# Mutating a minibinder against a treble clef zinc finger protein

Target, a bacterial treble clef zinc finger domain-containing protein: MNNSLAEVHPELVSEWSEKNLTLTPDDITFGSNKKVWWRGACGHEWQASVKARSNGEKCPICSGARVIAGINDLATLEPLLVKQWSKKNKIKPIEVSIGSHKKVIWRCKKGHEWEAAVKSRTINKTGCPYCSHNKVLAGFNDLATLLPDIAAEWSDRNYPLLPTQVTVFANRKAWWKCKDCGREWNTLISTRSGGSKCPYCSGYIFLKGFNDLQTTHPEIASEWSEKNLPLKPDEVNAKSRKNVWWKCRKCGNEWKSVINGSTEVLEVLLFLLMKTVHGKD

Starting binder, 90 residues: MSQQEIIIMALILLLLQQEELREYRRAFNYHKRQYNRLMKSEDDGEESEERNEEVMRRYLRQRKEFKRAEEELEEMEREVLREYRKFRRQ

Predicted starting complex, target first:
């Protein structure tokens, strides 16, 4: 026979199975679509067309295209990974190859469940999306669970977004409501988790009628001299280093002093120290 | 202990506590940056699970230390201001 398998691909003749009985490599063309038995050097036997073998297809058991329990299945090749195979799956690990595209349910050590293809776990080496913090899981890795003090200032303006639906370091702006003053502001969740506070209580944003000297320190503001006009005590911050006129309520004497000299702890400590050194008290 | 000695001790403790806050803030920001860098890589393999969990664990520990130090400083500040207001009323 012209163009027989034995003539064109003599290297495949050694892999011709005795299961083909009276059919020989001399009796079939190298391009035949007839499925025949092969026995590879690996010792496996399989059926494939002569054309497929001529085109370079090899043992499907070694390649994983055909699953043989106890040889090339997931349970045999990846026993540690199989510990994360959920009981909810109808298919078993012994029934799939390590390269399978079948999506199955996994369960991590902490009890989280997710769906992923077998190939995603074995070849791409992905893990639990909740333990990696790639996905939020309410009650585990969310803002409300990990940082409840920050989540307590979550504003109703965020509705329908809840603090259980975002991670701690999300680069997403959210509304916050200060539990001390009740004022609201908008900033990144990651900025709040990084330690930022209410900008009005901190004095970072000046707000007349709230964080001005007249409102925050009325006793000190009552000693404000008329010599400062048109500057008023409701126009300055208690932390200001501005040097202004004061008037003693007892004797009426006036003097210049910096505003924060009576309002900031370091300035107060230095003042008290100076008083004890000079023996005035 | 004299009043001067008490005031000097308070000043020293305040300055030490402020420096401790700076150290905890630096550690805080370091772990925040490490977490954000890893999340931007979109690496969700088993190694990133362990790294992200470790970074989160260190962040929460450092945040707890920072919050404790901050509360101690605020308590000291309130005491100092209370003594100052008492002095002003004399």

The binder's two helices covered an extended site. Their outer ends met a hydrophobic target helix bearing V265, L269 and L272. Their middle reached target D149 and K197, while the connecting loop and its flanks lay near target G127, H133 and F169.

All structures and binding effects here were computed, and only experiments could confirm them. Each variant was built on the reference, the best design up to that point.

## 1. E53K + R63Y + F87L

Per the model, binding fell sharply with E53K + R63Y + F87L, and no reliable pose emerged. Binder E53 had formed a salt bridge with target K110, R63 another with target D149, and F87 had rested against target F271 and L272. Reversing one charge and removing another plausibly hurt, but no single mutation could be blamed.

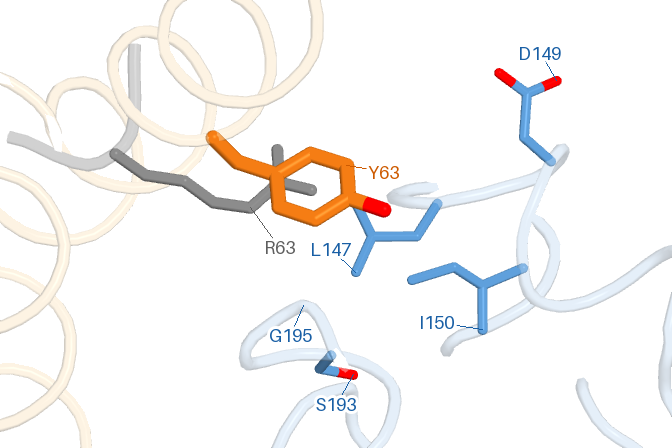
R63Y near target L147, D149 and I150, with the old side chain gray, the new one orange and target residues blue. These views use one predicted model apiece and draw its polar contacts as dashes; the description keeps to bonds found in a majority of the models.

## 2. I7V

With I7V, the binder was expected to bind about as tightly. Valine retained isoleucine's contacts with target L272 and L273, suggesting that this hydrophobic patch could accept a slightly smaller side chain. The reference kept I7.

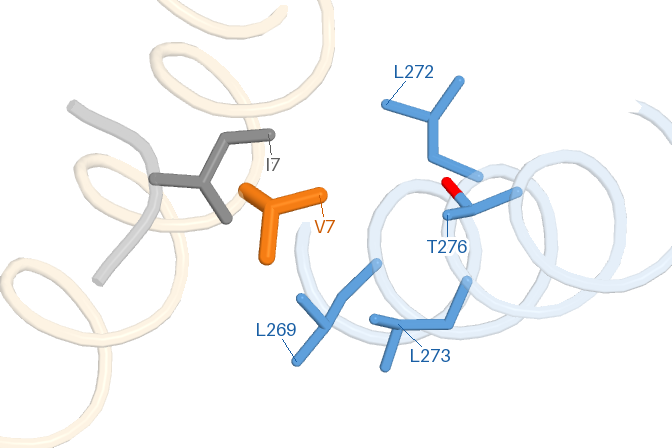
I7V beside target L269, L272, L273 and T276.

## 3. G45A

On this prediction, G45A weakened binding. Alanine pressed against target T126 and G127, which glycine had only brushed. However, the pose shifted, and binder D44 lost its backbone hydrogen bond to target G127. The loop may have needed glycine's small size or flexibility, and G45 stayed.

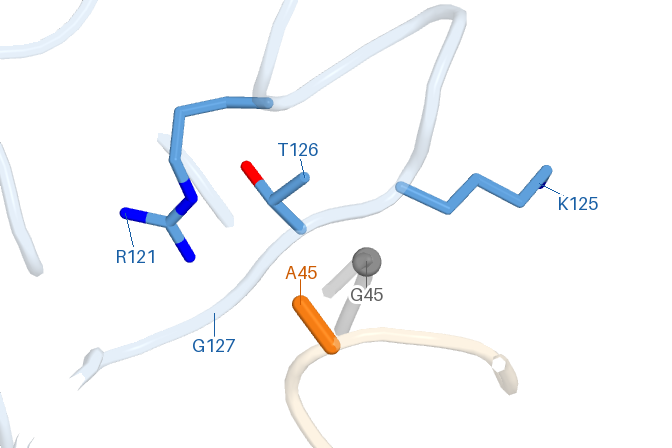
G45A near target K125, T126 and G127.

## 4. Y59F

Modelled binding moved neither up nor down appreciably after Y59F. Tyrosine had touched target L147 and F169 and hydrogen-bonded to the backbone of target S193. Phenylalanine kept only the F169 contact, so the hydroxyl seemed dispensable. The mutation was not adopted.

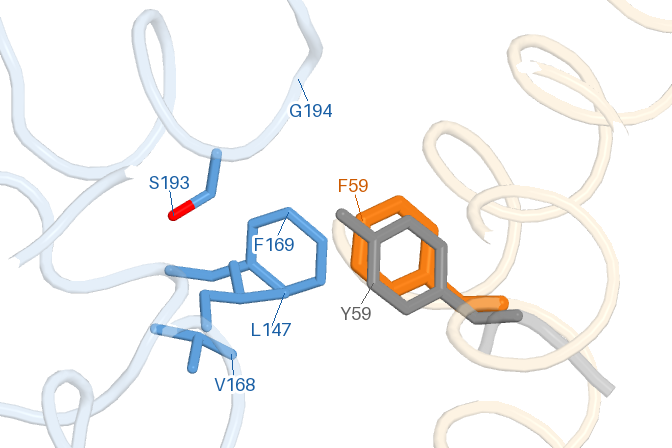
Y59F among target L147, F169 and S193.

## 5. Y35H

The Y35H variant was expected to hold on about as well as the reference. Tyrosine had hydrogen-bonded to target H133 and nestled against it and F169, whereas histidine only grazed H133. The contacts did not explain why this cost so little. Y35 remained.

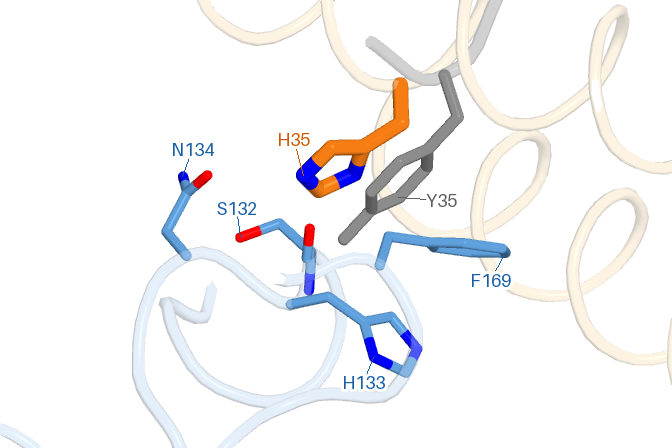
Y35H beside target H133 and F169.

## 6. L15D + Y59I + R63L

L15D + Y59I + R63L made predicted binding much weaker, leaving no trustworthy pose. Aspartate put a charge where binder L15 had met target L266, isoleucine replaced the ring against target F169, and leucine could not reproduce R63's salt bridge to target D149. R63 had also changed in variant 1, which suggested that it mattered without proving it.

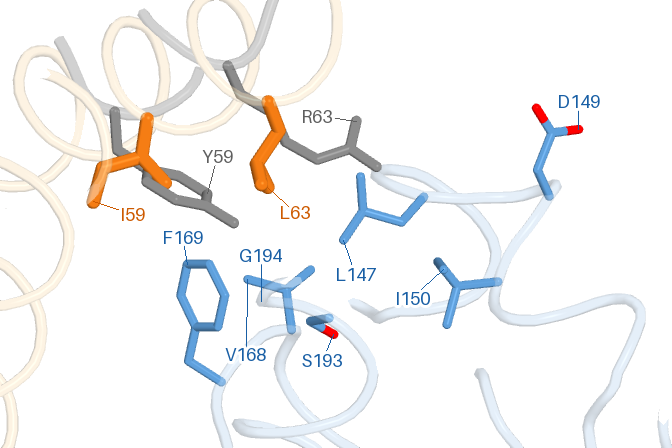
R63L and Y59I near target L147, D149, F169 and S193.

## 7. F28Q + Y35M + N52K

Per the model, F28Q + Y35M + N52K left binding roughly level. Glutamine gave up F28's contact with target G194. Methionine lost Y35's hold on target H133 but still touched F169. Lysine preserved N52's hydrogen bond to the target S132 backbone and added packing there. Gains and losses may have cancelled, and the reference stood.

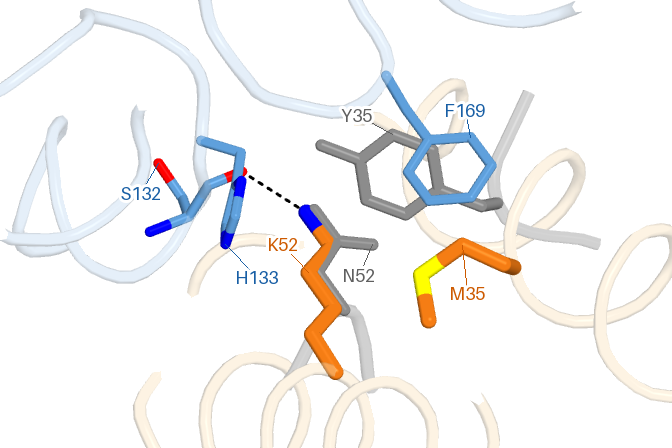
Y35M and N52K near target S132, H133 and F169.

## 8. K67Y

With K67Y, expected affinity was little changed. Lysine's salt bridge to target D149 gave way to glancing contact with D149 and G195. That bridge appeared optional, perhaps because binder R63 also paired with D149. The mutation was not retained.

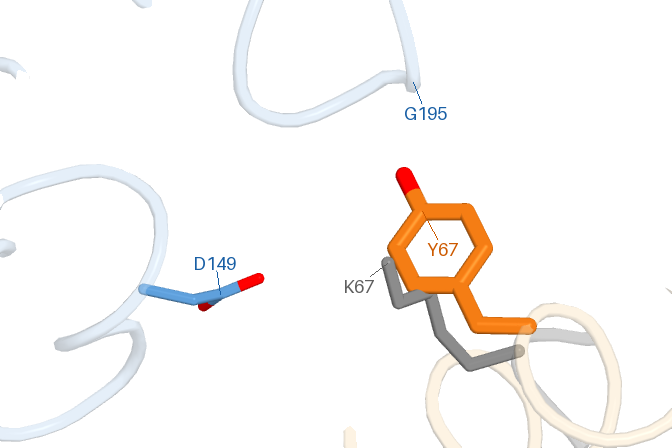
K67Y near target D149 and G195.

## 9. F28Y

On this prediction, F28Y strengthened binding, and it became the reference. Phenylalanine had leaned on target G194, yet tyrosine only skimmed target S193, G194 and G195. The benefit may have been indirect: binder K32 gained a hydrogen bond to the G194 backbone, and binder L38 now reached target H133.

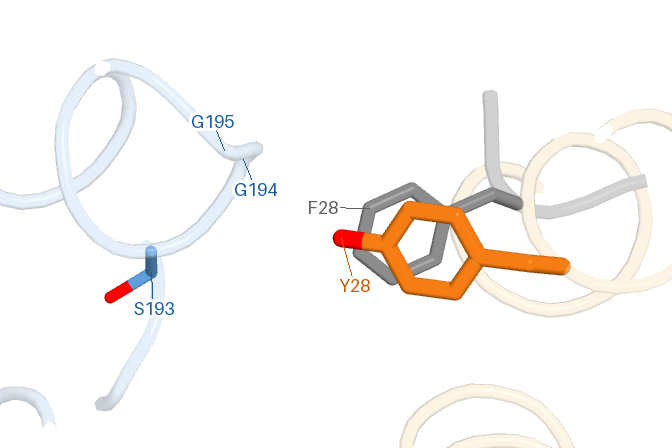
F28Y alongside target S193, G194 and G195.

## 10. N52M + E53P + M56F

Computed binding dropped steeply after N52M + E53P + M56F, with no dependable pose. In the reference, N52 lightly touched target C131 and S132, E53 paired with target K110, and M56 lay against target L146. Proline removed the charge and could have disrupted the second helix, although the other mutations might also have contributed.

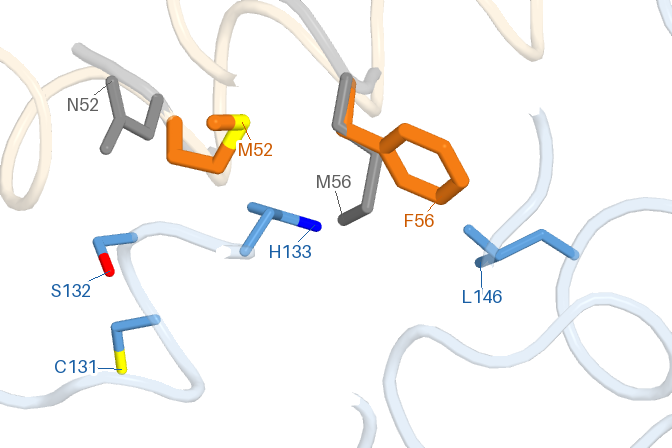
M56F and N52M laid onto the earlier design's pose, near target C131, S132, H133 and L146.

## 11. M39Q

With M39Q, the binder was expected to bind far less tightly. Methionine had fitted against target H133, T167 and F169, while glutamine made only faint contact with target N134 and N171. Binder N36 also lost target F169, and the hydrogen bonds from K32 to target G194 and Y35 to target H133 disappeared. In these surroundings, glutamine apparently could not replace methionine's packing, and M39 stayed.

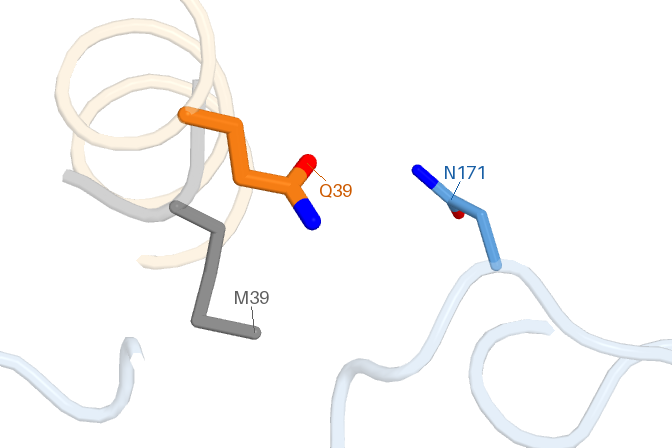
M39Q near target N171, with the old binder laid onto the new pose.

## 12. Y28L

The model predicted weaker binding for Y28L. Like tyrosine, leucine hardly touched the target, but the contacts gained with F28Y, binder K32 to target G194 and L38 to target H133, were lost. This supported the idea that tyrosine helped position its neighbors, and Y28 was kept.

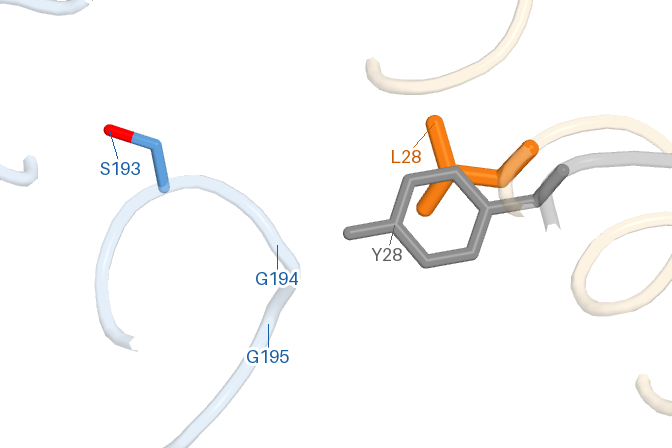
Y28L alongside target S193, G194 and G195.

## 13. N36Y + M39Q + K67L

Per the model, binding moved upward with N36Y + M39Q + K67L, making this the new reference. Tyrosine took over N36's contact with target F169. Glutamine gave up methionine's contact with target H133, but still lay against T167 and F169, now hydrogen-bonding to T167 and the F169 backbone. Leucine dropped K67's salt bridge to target D149, and binder S41 gained a backbone hydrogen bond to target N134.

M39Q alone had been strongly unfavorable in the model, so context mattered. The nearby Y36 ring may have helped seat glutamine, but its effect was not separated from that of K67L.

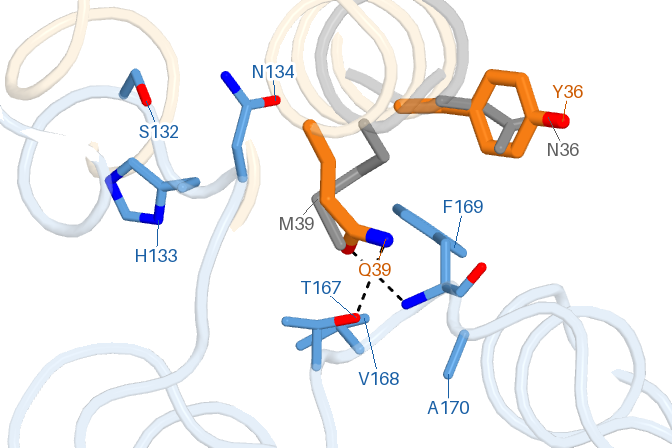
M39Q and N36Y around target H133, N134, T167 and F169.

## 14. L81W

With L81W, the binder was expected to bind about as tightly as before. Leucine had contacted target E264, V265 and V268. Tryptophan kept both valines and extended to target H217, I220 and T263. There was apparently room for bulk but no clear reward, so L81 remained.

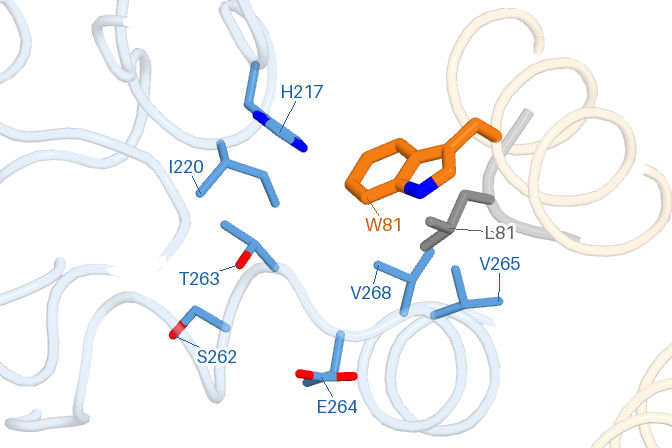
L81W among target H217, I220, T263, V265 and V268.

## What this target wants from a binder

The best design carried F28Y + N36Y + M39Q + K67L and was predicted to bind far better than the start, with a confidently modelled interface.

Final binder: MSQQEIIIMALILLLLQQEELREYRRAYNYHKRQYYRLQKSEDDGEESEERNEEVMRRYLRQRKEFLRAEEELEEMEREVLREYRKFRRQ

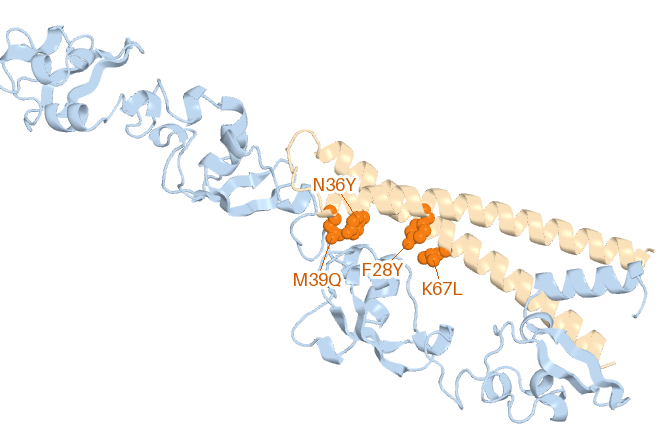
The final complex, with the target pale blue, the binder pale orange and side chains that differ from the start as orange spheres.

The predictions favored hydrophobic cover for the target helix from V265 to L273, supplied by binder I7, I8, L11, L14, V80, L81 and Y84. Smaller valine at 7 and larger tryptophan at 81 were both tolerated.

Target F169 was a hub, surrounded by binder K32, Y35, Y36, Q39 and Y59. Glutamine's hydrogen bonds at 39 appeared alongside Y36 and L67; without that pair, the model much preferred methionine. Nearby, tyrosine at 28 beat phenylalanine and leucine, and glycine at 45 beat alanine.

The model also supported keeping an acidic residue at binder 53 for target K110 and a basic one at 63 for target D149, though neither was changed alone. The charge at 67 and the hydroxyl at 59 looked expendable. The predictions argued against crowding the loop and, more tentatively, against proline within a helix or charge facing the target's hydrophobic patch.